# Interface swaps in a minibinder for an Actinomadura oxidoreductase

The starting design was a 91-residue minibinder, modelled with its second strand alongside a strand of the target, an LLM class flavin-dependent oxidoreductase from an unclassified Actinomadura. All structures and binding outcomes were computed, not measured.

Target: MQSTPRLIMGGGSSRVLALAAQHADDISILPSLRSGRSGAHRSPEASLEAFHRKSQWVQQHAGPRWPTMNISTQVFFLHVGRDKSVYLDRIASKLPLPRHRLAESPLVLAGEVAEICDVIRGRQQLLGLNYLLIDHAHMHAFAPVVEALAAS

Starting design: MKIYRLTLPVNHEGESFPVELEINPEKHPDITPETATGIAMYIASVIVKSDTLSPEETEKKFEMGKELLKNPKKLKEVEIPPDFEYEVTEN

Binder Pro18, Glu20 and Glu22 made backbone hydrogen bonds with target Gly10, Ile8 and Arg6. A binder loop lay against target Ser3 to Pro5, and the binder's helices reached target Leu7, Met9, Arg15, Leu19 and His23. Each trial altered the current lead, the best binder so far.

Trial 1. The swaps were p.Phe17Lys, p.Glu22Asp, p.Lys27Arg and p.Ile31Leu, at residues that touched target Val16, Arg6, Gln2 (faintly) and Pro5, respectively. Together they weakened predicted binding. Asp22 kept only its backbone bond, and Lys17 sat near target Arg15, so lost packing and charge repulsion were plausible causes.

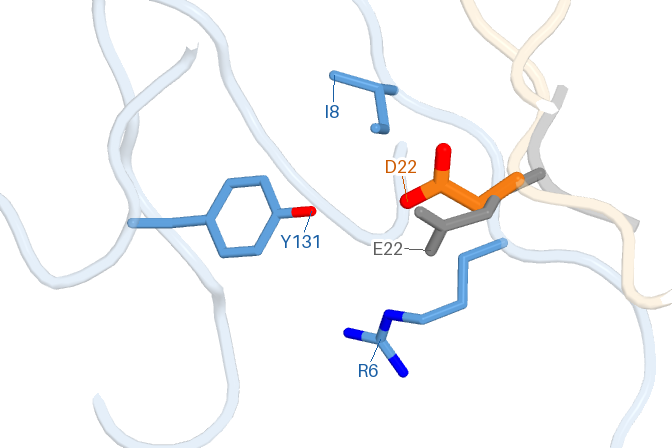
Swap p.Glu22Asp (old side chain gray, new orange) with target Arg6, Ile8 and Tyr131 (blue). In every panel, a dashed line is a polar contact in that particular model; the text goes by what most predictions agree on, which may be fewer bonds.

Trial 2. Swaps p.Ser16Glu and p.His28Gln replaced a serine grazing target Gly11 and Leu33 and a histidine contacting target Ser3 to Pro5. Afterwards, the binder was predicted to hold on about as tightly as the current lead, which stayed. Gln28 added a hydrogen bond to target Ser3 but left Thr4, perhaps an even trade.

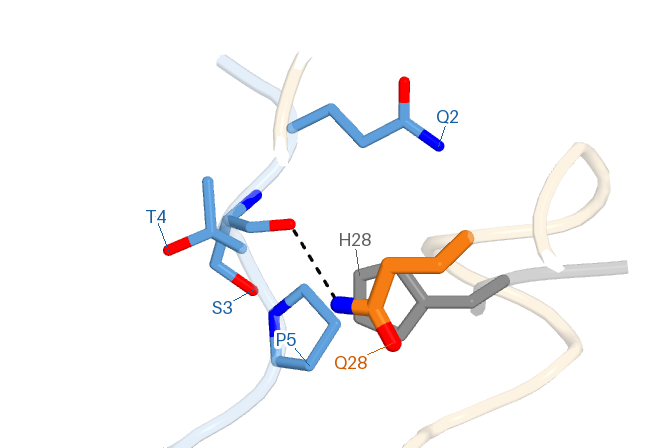
Swap p.His28Gln with target Gln2 to Pro5.

Trial 3. Before p.Arg5Lys and p.Glu15Gln, the arginine skimmed target Tyr131 and Leu133, and the glutamate hydrogen-bonded to target Ser13 and rested on Val16. According to the prediction, the variant bound worse than the current lead. Lys5 sat much as before, whereas Gln15 only brushed target Ser13, suggesting that unreplaced contacts there were the cost.

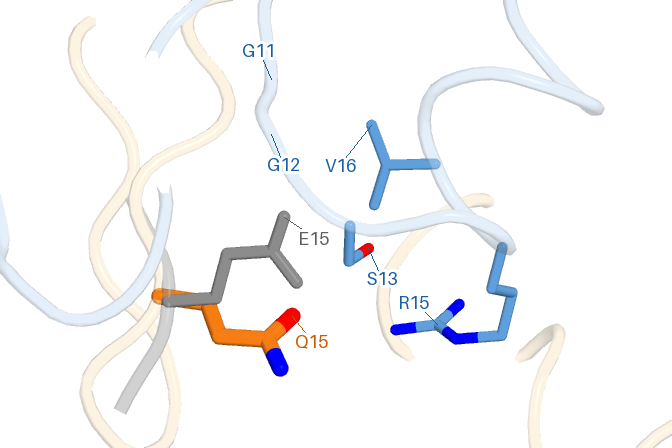
Swap p.Glu15Gln with target Ser13, Arg15 and Val16.

Trial 4. Swaps p.Pro18Ser and p.Ile31His changed residues lying on target Gly10 and Leu30, and on Pro5, respectively. The complex was expected to form more readily, and this became the current lead. Ser18 kept the backbone pairing, His31 stayed on target Pro5, and binder His28 gained hydrogen bonds to target Ser3 and Thr4. The loop may have settled better, though neither swap was isolated.

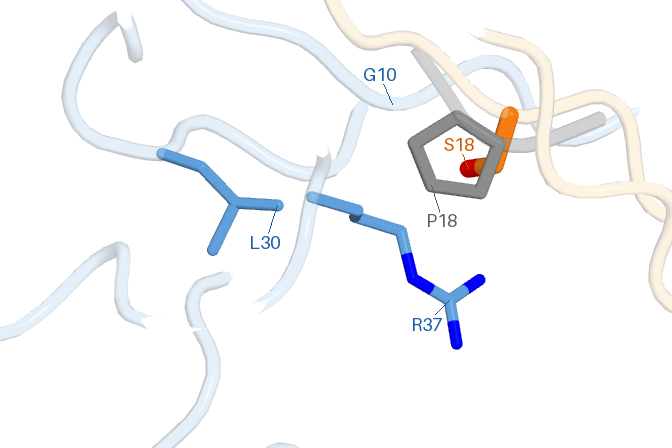
Swap p.Pro18Ser with target Gly10, Leu30 and Arg37.

Trial 5. Swaps p.Arg5Phe and p.Phe62Leu replaced a hydrogen-bond partner of target Tyr131 and a ring against target His23. They left predicted binding about as it was and were dropped. Phe5 met target Ile8 and Leu62 still reached His23, possibly covering the losses.

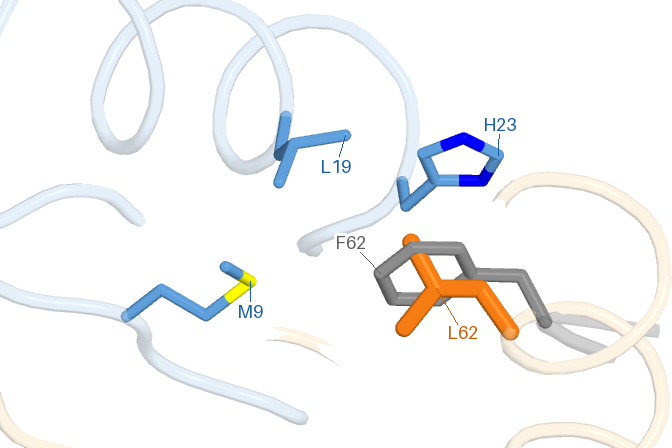
Swap p.Phe62Leu with target Met9, Leu19 and His23.

Trial 6. Swaps p.Val19Trp and p.Ser50Glu altered a valine grazing target Leu7 and Ile8 and a serine hydrogen-bonded to target Arg15. The modelled hold was far looser than the current lead's. The binder could not be placed reliably, so crowding by the bulky tryptophan was only a guess.

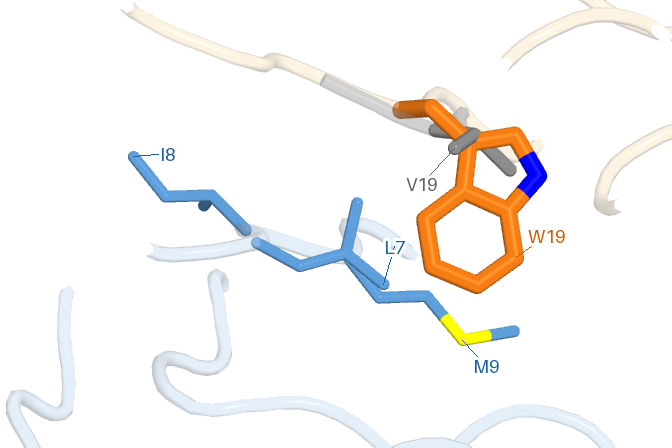
Swap p.Val19Trp with target Leu7, Ile8 and Met9.

Trial 7. Before p.Arg5Lys and p.Glu87Asn, the arginine hydrogen-bonded to target Tyr131 and the glutamate had no lasting contact. The variant was predicted to bind much like the current lead, which stayed. Lys5 lost the bond, which was apparently dispensable or offset by a new one from binder Ser18 to target Gly10.

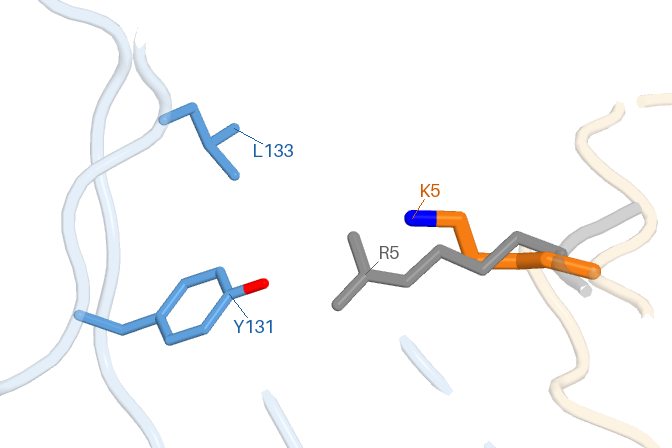
Swap p.Arg5Lys with target Tyr131 and Leu133.

Trial 8. Swaps p.His28Leu and p.Lys70His replaced a histidine hydrogen-bonded to target Ser3 and Thr4 and a lysine resting on that threonine. The complex was expected to form about as readily, and neither was kept. Both new residues lay on target Pro5, and fresh packing may have balanced the lost hydrogen bonds.

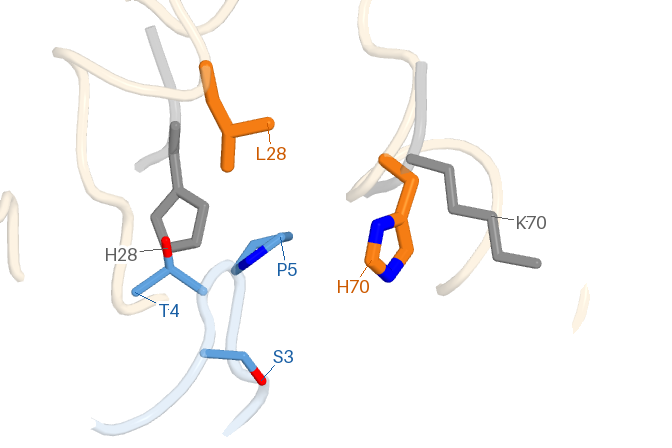
Swaps p.His28Leu and p.Lys70His with target Ser3 to Pro5.

Trial 9. Swaps p.Ile43Glu and p.Leu69Ile changed residues against target Leu7 and Pro5, respectively. They left computed binding essentially unchanged, and the current lead stood. Glu43 still lay on target Leu7, presumably through its methylene groups, and Ile69 touched both target residues.

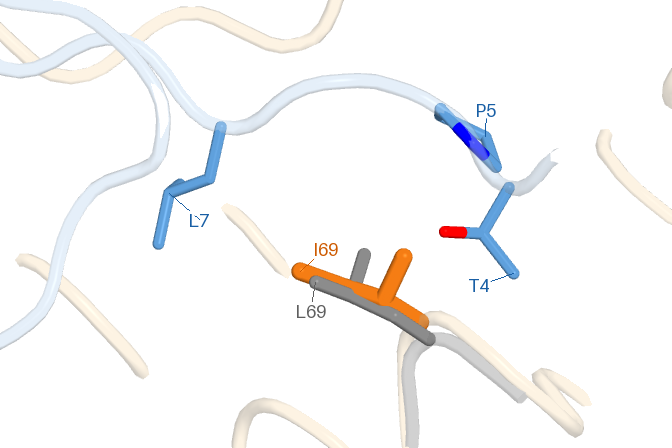
Swap p.Leu69Ile with target Thr4, Pro5 and Leu7.

Trial 10. Swaps p.Ser16Glu and p.His28Gln recurred, with the serine grazing target Gly11 and Leu33 and the histidine now bonded to target Ser3 and Thr4. The binder was predicted to hold on more tightly, and both joined the current lead. Gln28 preserved those bonds, Glu16 settled against target Leu33, and binder Pro29 reached target Gln2. The contrast with trial 2 suggested a dependence on binder Ser18, His31 or both.

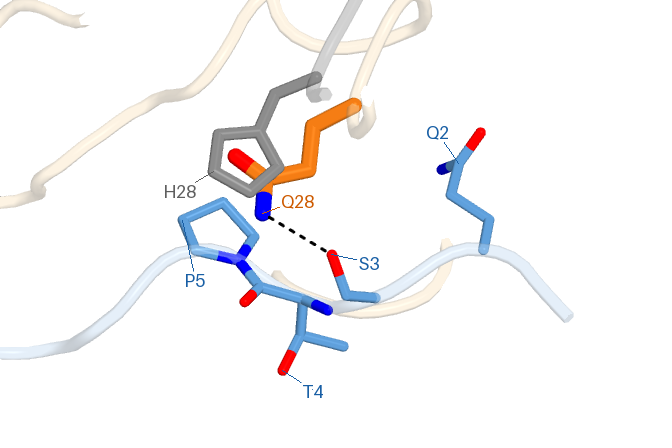
Swap p.His28Gln with target Gln2 to Pro5.

Trial 11. Swaps p.Phe17Val and p.Leu21Met altered residues covering target Val16 and Leu7, respectively. In the prediction, the variant bound worse than the current lead. Val17 kept its partner, but Met21 scarcely reached target Leu7, so looser hydrophobic packing was a likely cause.

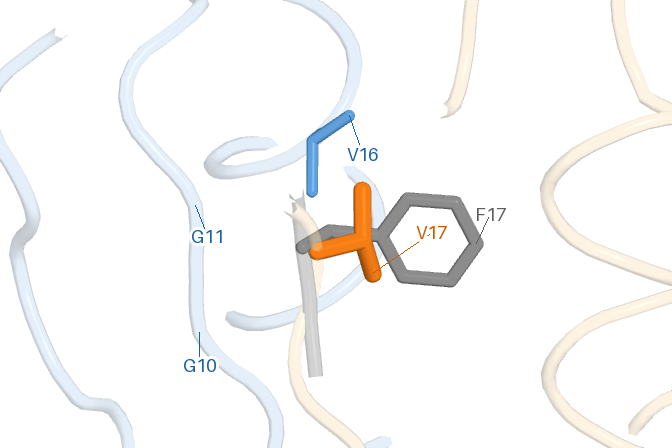
Swap p.Phe17Val with target Gly10, Gly11 and Val16.

Trial 12. The swaps were p.Glu15Lys, p.Val19Glu, p.Glu22Phe and p.Lys66Asn. Glu15 had bonded to target Ser13 and Arg15, Glu22 had paired with target Arg6, and the others had made only glancing contacts. The complex was expected to form far less readily. The binder sat differently, with Phe22 paired to target Gly10, Glu19 bonded to target Gly12 and Ser13, and the other two disengaged. The shifted strand pairing probably explained the drop.

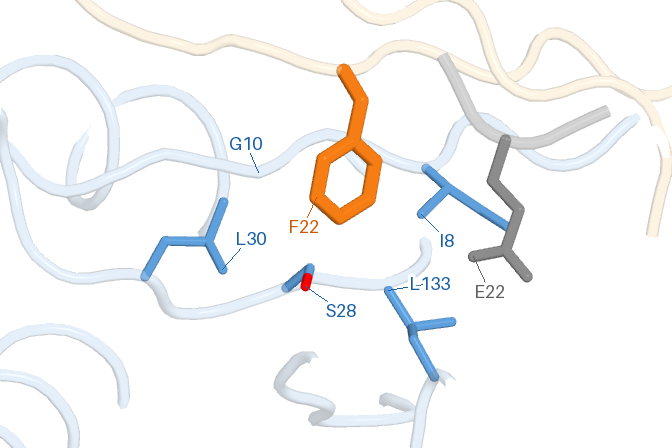
Swap p.Glu22Phe with target Gly10, Ser28, Leu30 and Leu133, the old binder overlaid on the new pose.

Trial 13. Swaps p.Glu16Ser and p.Ser18Pro restored starting residues at positions contacting target Leu33 and Gly10. They weakened predicted binding. Ser16 still met target Leu33, while Pro18 regained packing but lacked serine's extra hydrogen bond to target Gly10, hinting that the hydroxyl mattered.

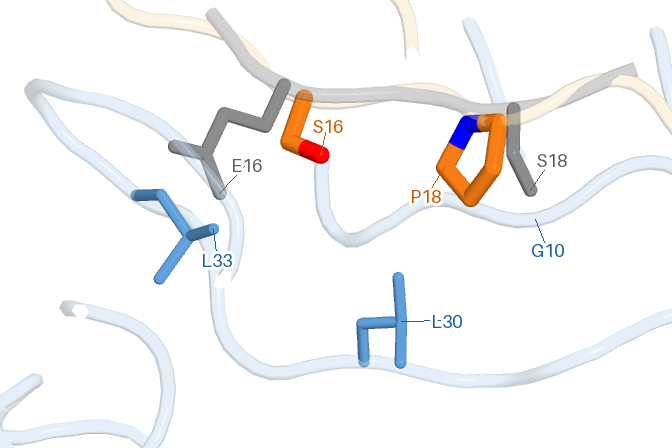
Swaps p.Ser18Pro and p.Glu16Ser with target Gly10, Leu30 and Leu33.

Trial 14. The swaps were p.Arg5Asn, p.Ser18Asp, p.Val48Glu and p.Phe62Trp. Arg5 had bonded to target Tyr131 and Ser18 to target Gly10; Val48 had lacked a partner, and Phe62 had covered target Met9 and His23. The modelled hold was looser than the current lead's. Asn5 lost contact, Glu48 grazed target Arg15, and Trp62 kept both partners. Asp18 traded serine's hydrogen bond for a salt bridge to target Arg37, possibly a poor exchange.

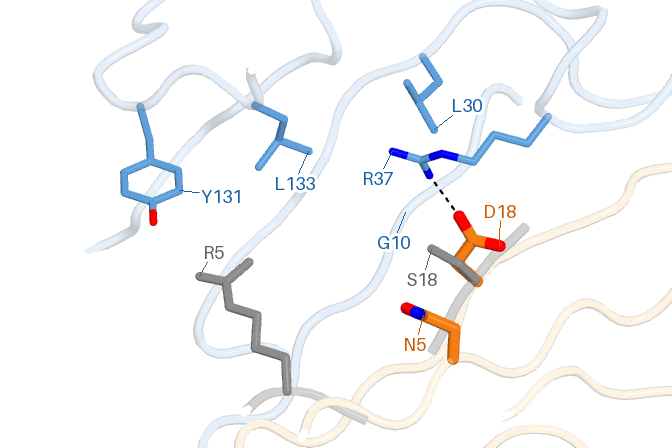
Swaps p.Ser18Asp and p.Arg5Asn with target Gly10, Arg37 and Tyr131.

Trial 15. Swaps p.Glu15Tyr, p.Glu20Asp, p.Ile23Leu and p.Leu69Phe changed a residue bonded to target Ser13 and Arg15, one paired with target Ile8, and two on target Pro5. The variant was predicted to bind far worse than the current lead. Tyr15 only brushed target Arg15 and binder Arg5 lost its hydrogen bond, while the other three kept their partners. These losses probably contributed, but did not clearly explain so large a drop.

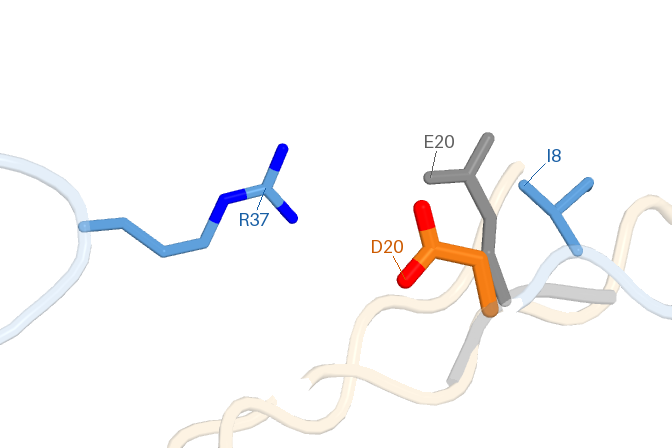
Swap p.Glu20Asp with target Ile8 and Arg37.

Trial 16. Among p.Arg5Lys, p.Pro9Asp, p.Asn11Ser and p.Glu87Asn, only the first replaced a consistent contact, with target Tyr131. The complex was expected to form more readily, and all four entered the current lead. Lys5 merely skimmed target Leu133 and the rest stayed clear, so contacts did not explain the gain.

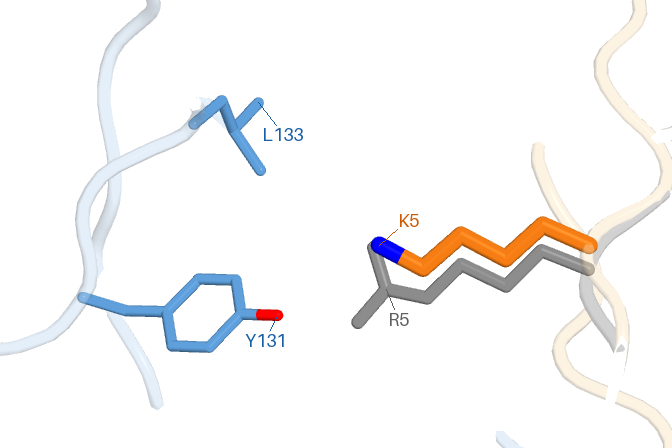
Swap p.Arg5Lys with target Tyr131 and Leu133.

Trial 17. Swaps p.Glu15Phe and p.Asp51Ala replaced residues salt-bridged to target Arg15. They left predicted binding about level and were not kept. Ala51 hardly reached the arginine, but Phe15 lay against target Arg15 and Val16, and binder Glu16 bonded to target Gly36, perhaps compensating.

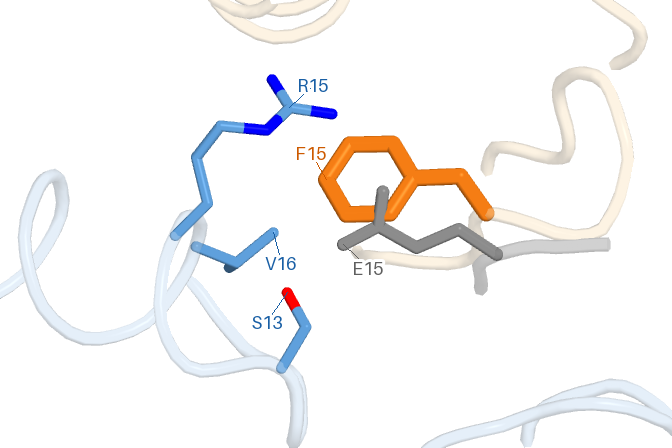
Swap p.Glu15Phe with target Ser13, Arg15 and Val16.

Trial 18. Swaps p.Glu16Leu, p.Glu20Asp, p.Leu21Lys and p.His31Trp changed residues on target Leu33, Ile8, Leu7 and Pro5, respectively. The binder was predicted to hold on far more loosely than the current lead. The others kept their partners, but Lys21 left target Leu7, and binder Glu22 lost its backbone bond to target Arg6. A charge at this hydrophobic position may have frayed the strand pairing.

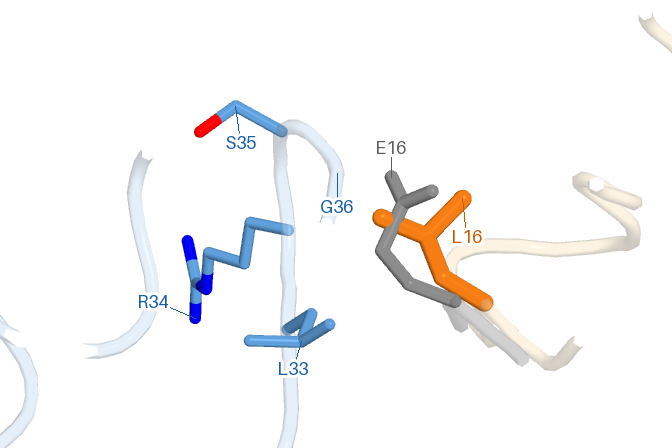
Swap p.Glu16Leu with target Leu33 to Gly36.

The best design came from trial 16 and was predicted to bind far better than the start, with a confidently modelled interface. It carried p.Arg5Lys, p.Pro9Asp, p.Asn11Ser, p.Ser16Glu, p.Pro18Ser, p.His28Gln, p.Ile31His and p.Glu87Asn.

Final design: MKIYKLTLDVSHEGEEFSVELEINPEKQPDHTPETATGIAMYIASVIVKSDTLSPEETEKKFEMGKELLKNPKKLKEVEIPPDFEYNVTEN

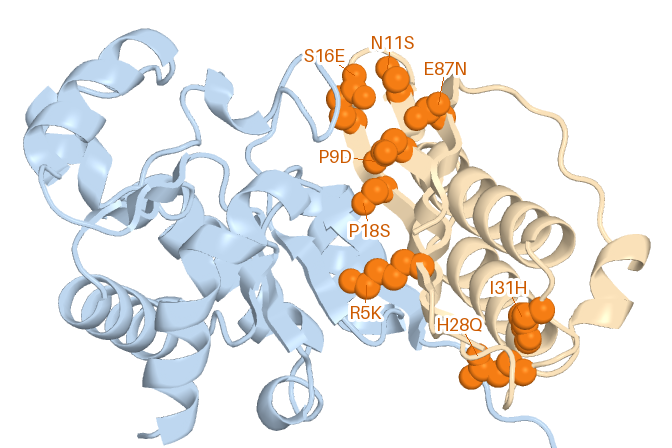
The final complex, with the target pale blue, the binder pale orange and side chains changed from the start as orange spheres.

The predictions favored a binder strand pairing through positions 18, 20 and 22 with target Gly10, Ile8 and Arg6. Serine suited position 18, where it could add a side-chain hydrogen bond. Hydrophobic support came from binder Phe17 on target Val16, Leu21 and Ile43 on target Leu7, Ile23 and Leu69 on target Pro5, and Ile47 and Phe62 on target Met9, although positions 43, 62 and 69 tolerated some change.

They also favored binder Glu16 against target Leu33 together with a polar Gln28 bonded to target Ser3 and Thr4, once binder Ser18 and His31 were present. Binder position 15 appeared to need real contact near target Arg15, through glutamate's polar bonds or phenylalanine's packing.

The changes to avoid, all seen only in combinations, were bulk or charge at binder position 19, lysine or methionine at 21, lysine or valine at 17, and shortening Glu20 or Glu22 to aspartate. Designs that shifted or frayed the strand pairing were among the poorest predicted binders.